Designing a minibinder for the head-to-tail adaptor

The target is the head-to-tail adaptor: MAVVQLASQEDVEAAFGRDLTPEEEERVGAILDKASELFRLASGQQFTPGRSTSRIKVNGGRAFLRQKPVTVIHTVTDDRGDDVPFELSPRWLTVPRISHEFVNVDYSHGGDVPDLVRLTIADVTRQVLSINPNAAEGVTQYSATTGPFTDQYTYATWAQGGATRLAPDDLAVAHSFRLRVPNVWVPS

The starting binder has 89 residues: GKSLEIEIKFDKDGNIYVKADNGKTVYLKLESIERDGNELTYYYTVFAGNREYKAELYTYEVKDIKESLIDQVEQLLVIVAFYDEEEQQ

A model of the two together, with the target as the first chain:
């Protein structure tokens, strides 16, 4: 129900270099919630403590769990529901070399939020809080017809509407936490 | 063994050396780096035992590149059967 935030109000205040105003305090919780949700979706990682049940392919008696870090393996079962012996190492789950194409793993994961993640979410939140309320309500569109239009267009390109979103650079940070699979082949 | 420890080290040219407690090694020679937007593709020739592979590892400029490459090296070791003591040829 409630989102576990990847950064705190204190982190946002540090990014500003000051305490939040009362108006900012009313908004900051929702912005942190949304930014945290968007970051988790883009990264595929939960970061904070959680528990998952996943069906994971076994390659050579090894399975790579998709959430990191792994803290506790509760159960490992085959597709019939029978317990599978296992050994957890820092990087994978080792299971017997009997033909298990998949295992079902119930495990706990997560811990402290990495500093890069925490600071990124704090900065996203600071930027959203800094949006001009009139621009967030669409009023700047008409103001762009008078003075220096170029400056007002810049204001409208990514911040218009006031909605919480990850800018391209912040998405790149989130994507960098996605578990990537290397491409490996035998040369001809 | 069961409790195989590995070391993963980078040299100044971006090559990657993997050494296990049992003396087993893998060497990844960096051939080139290709950029597409914010994504970097690292092209390696991989020497594992008497076998040679090609590999593409993917990272982003905005984070610690070594950590991203290490995560993929760990997956590569499974792909090239580094941990399979019973696998023959």
């Amino acid at each position: 129900m409630a989102v576990v935030q990847l950064a705190s109000q204190e982190d946002v205040e540090a990014a500003f270099g000051r305490d939040l105003t009362p108006e900012e305090e009313e908004r900051v919780g929702a912005i942190l919630d949304k930014a945290s949700e968007l970051f988790r979706l883009a990264s595929g990682q939960q970061f904070t403590p959680g528990r998952s049940t996943s069906r994971i392919k076994v390659n050579g008696g090894r399975a790579f769990l998709r959430q990191k870090p792994v803290t506790v393996i509760h159960t490992v079962t085959d597709d019939r529901g029978d317990d599978v012996p296992f050994e957890l190492s820092p990087r994978w789950l080792t299971v017997p070399r009997i033909s298990h194409e998949f295992v079902n793993v119930d495990y706990s994961h997560g811990g402290d939020v990495p500093d890069l993640v925490r600071l990124t979410i704090a900065d996203v939140t600071r930027q959203v809080l800094s949006i001009n309320p009139n621009a967030a309500e669409g009023v700047t569109q008409y103001s762009a017809t008078t003075g220096p239009f170029t400056d007002q267009y810049t204001y409208a390109t990514w911040a218009q509407g006031g909605a919480t979103r990850l800018a391209p650079d912040d998405l790149a940070v989130a994507h960098s936490f996605r578990l990537r699979v290397p491409n490996v082949w035998v040369p001809s | 063994g069961k409790s195989l420890e590995i070391e993963i080290k980078f040299d100044k040219d971006g090559n990657i050396y993997v050494k296990a407690d049992n003396g087993k090694t893998v060497y990844l020679k960096l051939e080139s780096i290709e950029r597409d937007g914010n994504e970097l593709t690292y092209y390696y020739t991989v020497f594992a035992g008497n076998r040679e592979y090609k590999a593409e590892l993917y990272t982003y400029e905005v984070k610690d590149i070594k950590e991203s490459l290490i995560d993929q090296v760990e997956q590569l070791l499974v792909i090239v059967a580094f941990y399979d003591e019973e696998e023959q040829q």

The site centers on target residues Arg180 to Pro187. The binder's fifth strand pairs with this stretch through backbone hydrogen bonds, while its helix lies against target Phe64, Pro182 and Val184. A binder loop meets the target helix around Ala172 and Ser176. All structures and binding effects here are computed, not measured, and could be mistaken.

Q: Would Y53F, L76Q and I79D tighten or loosen the grip on the target?

A: Loosen it sharply, the prediction says. Binder Tyr53 originally rests against target Val184, Trp185 and Val186, and binder Leu76 and Ile79 also cover that valine. The variant has no reliable bound structure. Polar groups beside a greasy valine are a plausible cause, though the mutations are not tested separately.

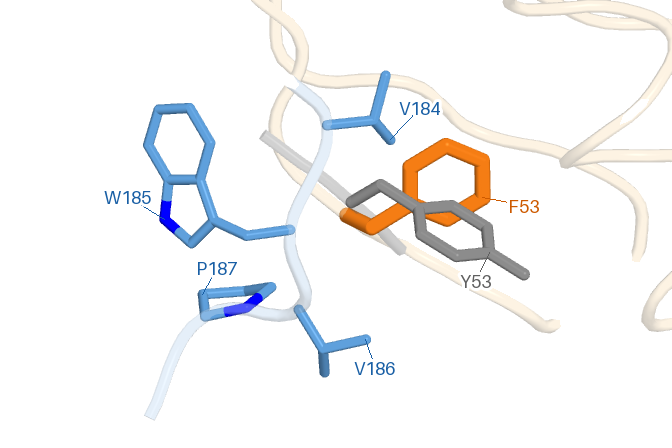
Y53F overlaid on the earlier pose, with the old side chain gray, the new one orange and target Val184 to Pro187 blue. The close-ups each come from a single predicted structure, whose polar contacts are dashed; the text counts only contacts that most of the models share.

Q: If we introduce Q75W, should we expect the starting binder to improve?

A: No, expect a steep decline. Binder Gln75 sits against target Phe64 and Pro182 and hydrogen bonds to the backbone of Arg180. With tryptophan, no convincing complex emerges, suggesting that the ring is too bulky for this space.

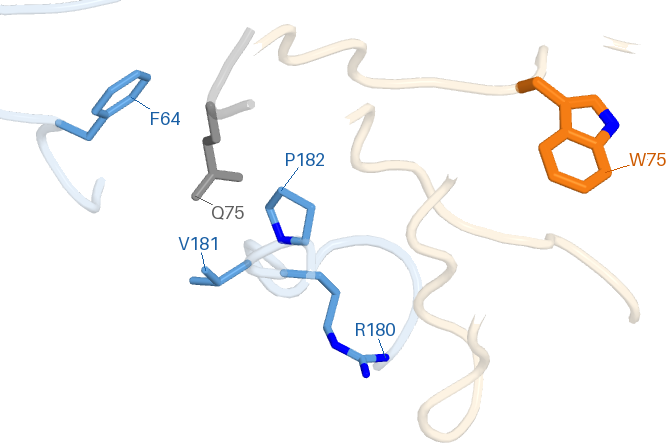
Q75W overlaid on the earlier pose, beside target Phe64 and Arg180 to Pro182.

Q: Which direction does affinity move with N38Y, V62W, Q75M and V78A?

A: Upward, as modelled, and this becomes the best design so far. Binder Met75 trades glutamine's hydrogen bond for added contact with target Leu179 and Val181, a nonpolar setting that should suit its flexible chain. Binder Tyr38 meets target Asp169, binder Trp62 adds target Leu116 and Ser176, and the smaller binder Ala78 eases away from target Arg62 and Phe64. The gain belongs to the set.

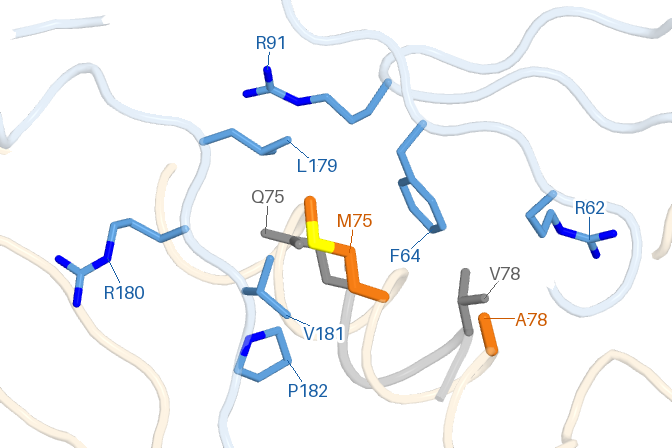
Q75M and V78A near target Arg62, Phe64 and Leu179 to Pro182.

Q: Does S3K make this new design a better or a worse binder?

A: Neither; predicted binding stays comparable. Binder Ser3 hydrogen bonds to target Glu87 and touches Thr94, whereas lysine only leans on that glutamate. The bond appears dispensable, and the mutation is not kept.

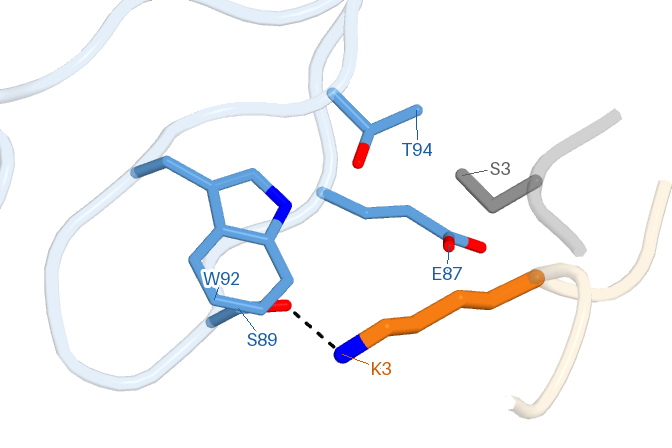
S3K beside target Glu87, Ser89, Trp92 and Thr94.

Q: Would Y60D, W62E and M75Q tighten or loosen the grip?

A: Loosen it greatly, by prediction. Binder position 60 swaps packing against target His175 and Ser176 for salt bridges to Arg178 and Arg180. Binder Glu62 finds no lasting partner, and Gln75 regains its hydrogen bond but gives up target Leu179 and Val181. The new polar contacts apparently cannot repay the lost packing.

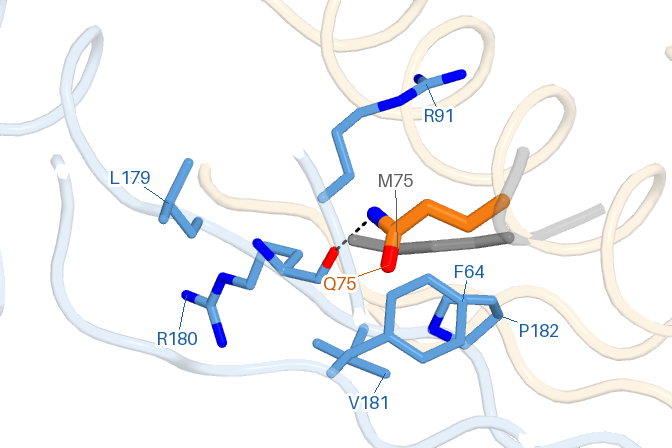
M75Q among target Phe64, Arg91 and Leu179 to Pro182.

Q: If we introduce E52F, K63T and M75I, should we expect improvement?

A: No, expect a decline. Binder position 52 touches target Pro187 either way. Binder Thr63 loses lysine's hydrogen bond to the backbone of target Ser176, and binder Ile75 misses target Leu179. Shorter reach at either position could be responsible.

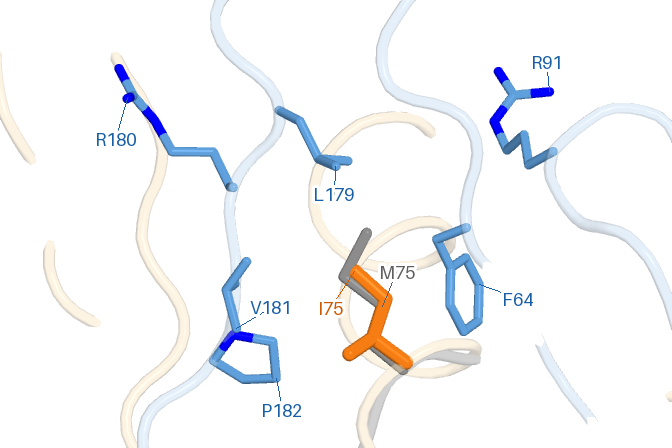
M75I among target Phe64, Arg91 and Leu179 to Pro182.

Q: Which way does affinity move with E52V, W62E, K63I and L76A?

A: Far downward in the model, with no dependable placement of the binder. Beforehand, binder Glu52 touches target Pro187, binder Trp62 and Lys63 hold the target helix at Ser176, and binder Leu76 covers target Val184. Disturbing several patches together may be too much.

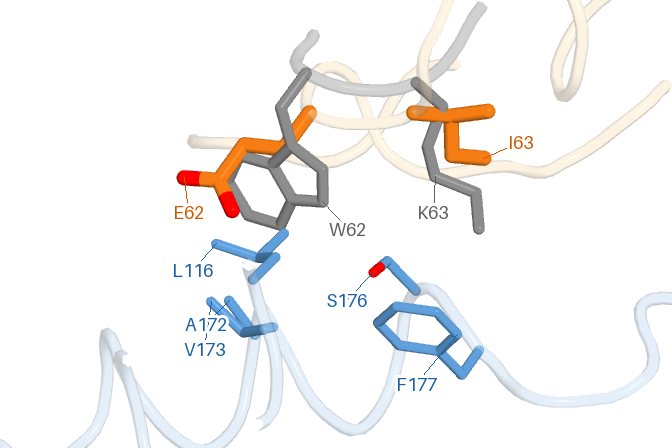
W62E and K63I overlaid on the earlier pose, near target Leu116, Ala172, Val173 and Ser176.

Q: Do Q72Y, A78W and D84W make a better or a worse binder?

A: A worse one, as predicted. Binder Tyr72 adds target Val181, and binder Trp78 presses against target Arg62, Phe64 and Trp92. Binder position 84 goes from marginal contact to nothing steady. Meanwhile, binder Leu57, Tyr60 and Met75 each lose a contact, so the added bulk may disturb the fit elsewhere.

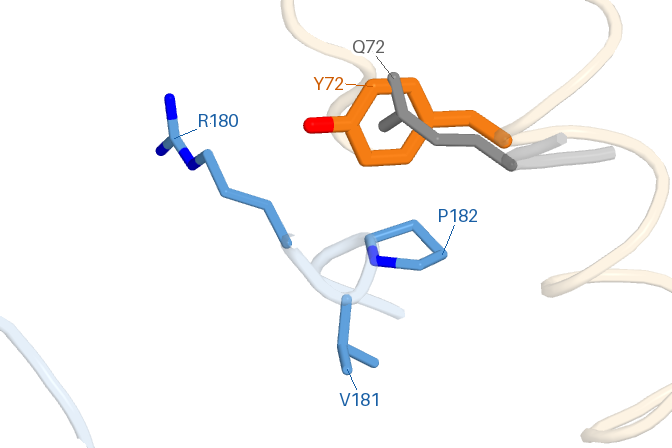
Q72Y beside target Arg180, Val181 and Pro182.

Q: Would W62V, D71E and V80I tighten or loosen the grip?

A: Tighten it, the model says, and all three carry forward. Binder Val62 keeps target Ala172 and Val173 but releases Leu116 and Ser176. Binder Glu71 retains aspartate's salt bridge to target Arg91, and binder position 80 still only grazes target Val184. These contacts do not explain the gain, though new packing by binder Tyr38 and Tyr58 hints at better seating overall.

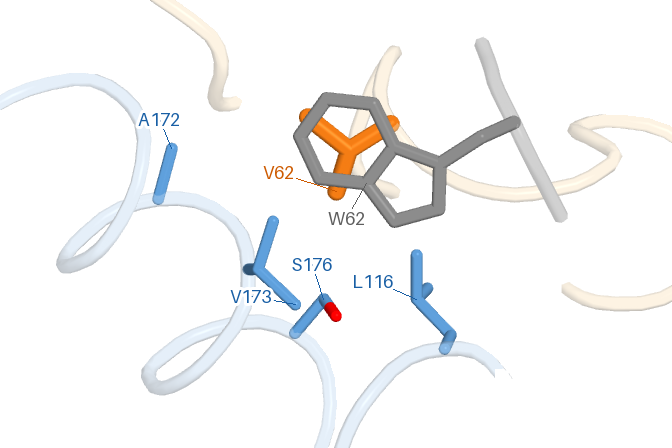
W62V near target Leu116, Ala172, Val173 and Ser176.

Q: If we introduce E71L, E74T, I79K and D84N, should we expect improvement?

A: No, expect a large decline. Binder Glu71 and Glu74 give up salt bridges to target Arg91, and binder Asp84 gives up those to target Arg62 and Arg97. Binder Lys79 brings a charge beside target Val184 and loses isoleucine's contact with target Phe64. Removing acids and adding a base probably suits this arginine-rich surface poorly.

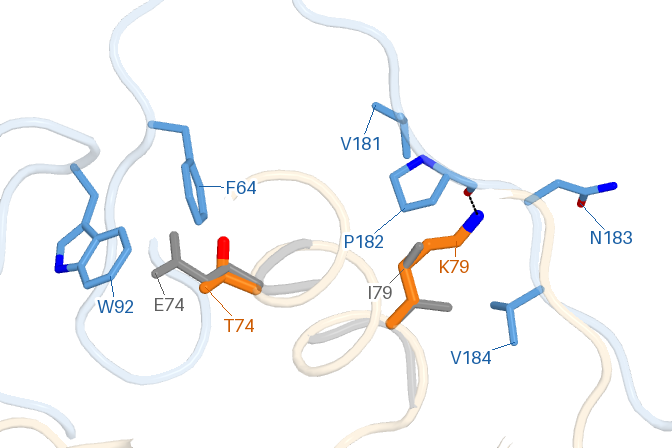
I79K and E74T near target Phe64, Trp92 and Val181 to Val184, with the old binder overlaid on the new pose.

Q: Which direction does affinity move with E52K, E74D, L76E and I79E?

A: Steeply downward, by prediction, leaving no trustworthy complex to inspect. In the best design so far, binder Glu52 meets target Pro187, binder Glu74 pairs with target Arg91, and binder Leu76 and Ile79 cover target Val184. Burying two acids against that valine is likely costly, although the other mutations may contribute.

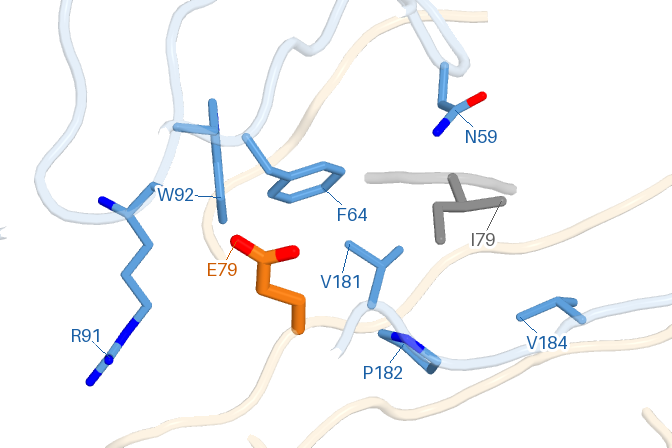
I79E overlaid on the earlier pose, near target Phe64, Pro182 and Val184.

Q: Does A78S turn this into a better or a worse binder?

A: A worse binder, as computed. Binder Ala78 touches target Arg62, and serine adds target Phe64. However, binder Ile79 loses that phenylalanine, and binder Asp84 loses its salt bridge to that arginine. Even a small hydroxyl seems able to unsettle its neighbors.

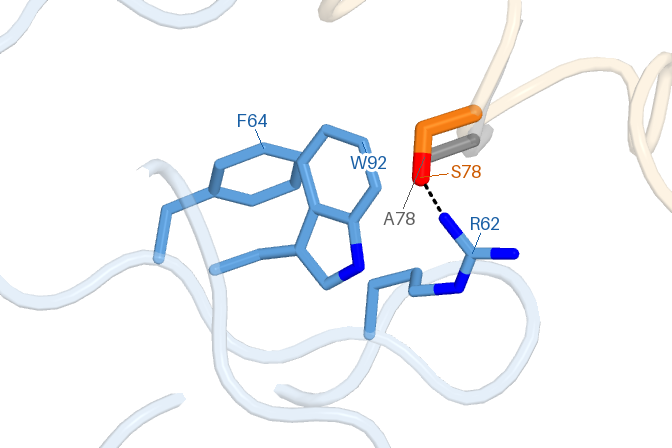
A78S beside target Arg62, Phe64 and Trp92.

Q: Would E52V tighten or loosen the grip?

A: Neither, going by the prediction. Binder Glu52 lies against target Pro187, while valine only brushes target Val186 and Pro187. This contact seems to matter little, and glutamate stays.

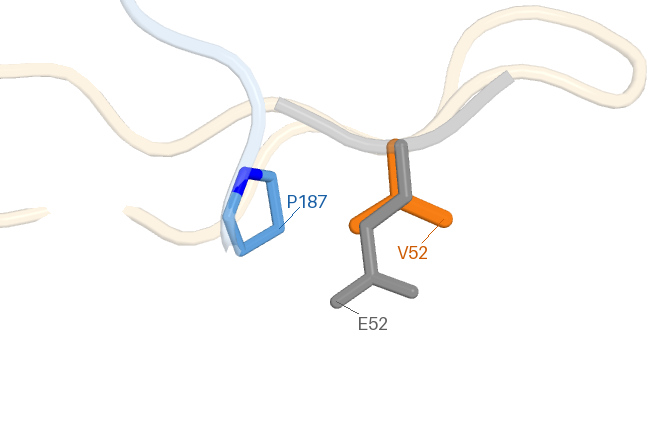
E52V beside target Pro187.

Q: If we introduce S68Q, should we expect the binder to improve?

A: Yes, improvement is expected, making this the best design so far. Binder Ser68 has no stable target contact, and glutamine just skims target Ser176. Nearby, binder Tyr60 gains target Ala172 and binder Lys63 gains target Leu116, so the benefit may be indirect.

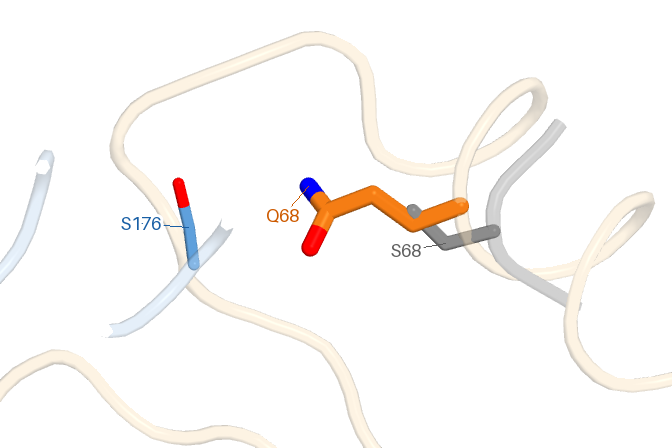
S68Q beside target Ser176.

Q: Which way does affinity move with A78W alone?

A: Downward, as modelled. Binder Ala78 contacts target Arg62 and Trp92. Tryptophan spreads across target Lys57, Asn59, Arg62 and Phe64, but binder Glu71 loses its salt bridges to target Lys68 and Arg91, and binder Tyr38 its hydrogen bond to target Asp169. Local gains apparently come at the wider interface's expense.

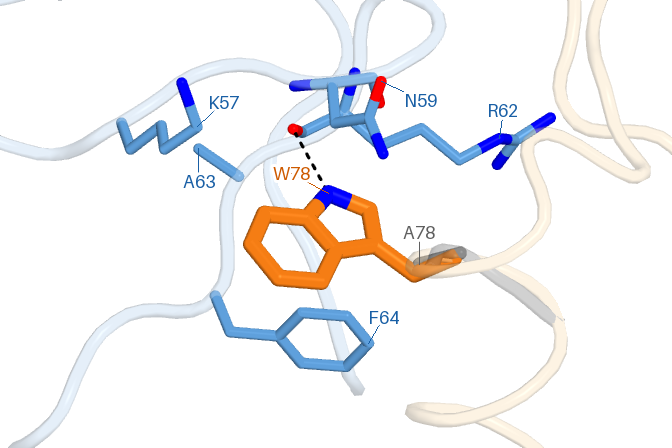
A78W near target Lys57, Asn59, Arg62 and Phe64, with the old binder overlaid on the new pose.

Q: Do Y53K, K54I, Y58W and E71W make a better or a worse binder?

A: A much worse one is predicted, with no credible bound arrangement. Before mutation, binder Tyr53, Lys54 and Tyr58 line the target stretch from Arg180 to Pro187, and binder Glu71 pairs with target Lys68 and Arg91. The set probably disrupts both strand packing and charge pairing, and it is not kept.

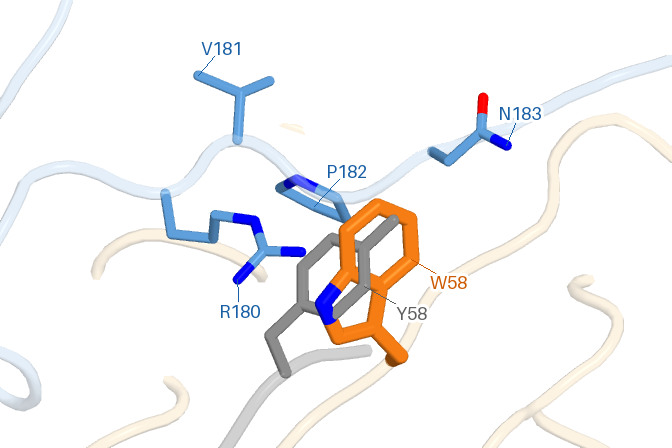
Y58W overlaid on the earlier pose, beside target Arg180 to Asn183.

The best design overall carries N38Y, S68Q, D71E, Q75M, V78A and V80I, and is predicted to bind far better than the start: GKSLEIEIKFDKDGNIYVKADNGKTVYLKLESIERDGYELTYYYTVFAGNREYKAELYTYEVKDIKEQLIEQVEMLLAIIAFYDEEEQQ

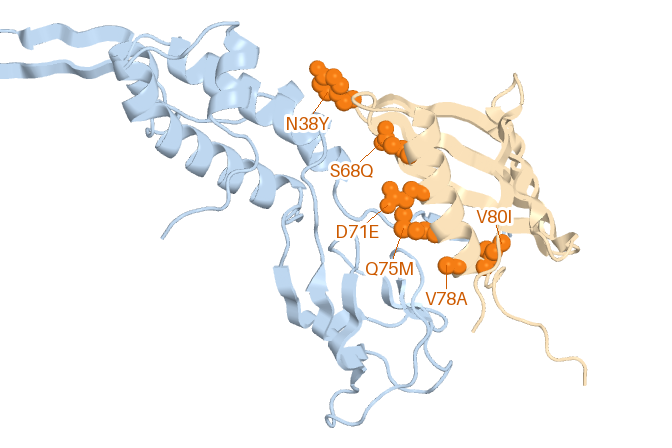
The final complex, with the target pale blue, the binder pale orange and side chains that differ from the start as orange spheres.

What does this target want? The predictions favor a binder strand whose backbone at positions 54 and 56 pairs with target Trp185 and Asn183, flanked by binder Tyr53 and Tyr58. On the binder helix, they favor flexible Met75, nonpolar Leu76 and Ile79, and small Ala78, together covering the area around target Phe64, Pro182 and Val184. Acids at binder positions 39, 71 and 84 complement the surrounding positive charges. Near the target helix, the favored binder combination is Tyr38, Tyr60, a nonpolar residue at 62, Lys63 and Gln68.

The predictions argue against tryptophan at binder position 75 or 78, and serine at 78. With less certainty, because those mutations come in groups, they also discourage charges at binder positions 62, 76 and 79, and stripping away the acids that face the target's arginines.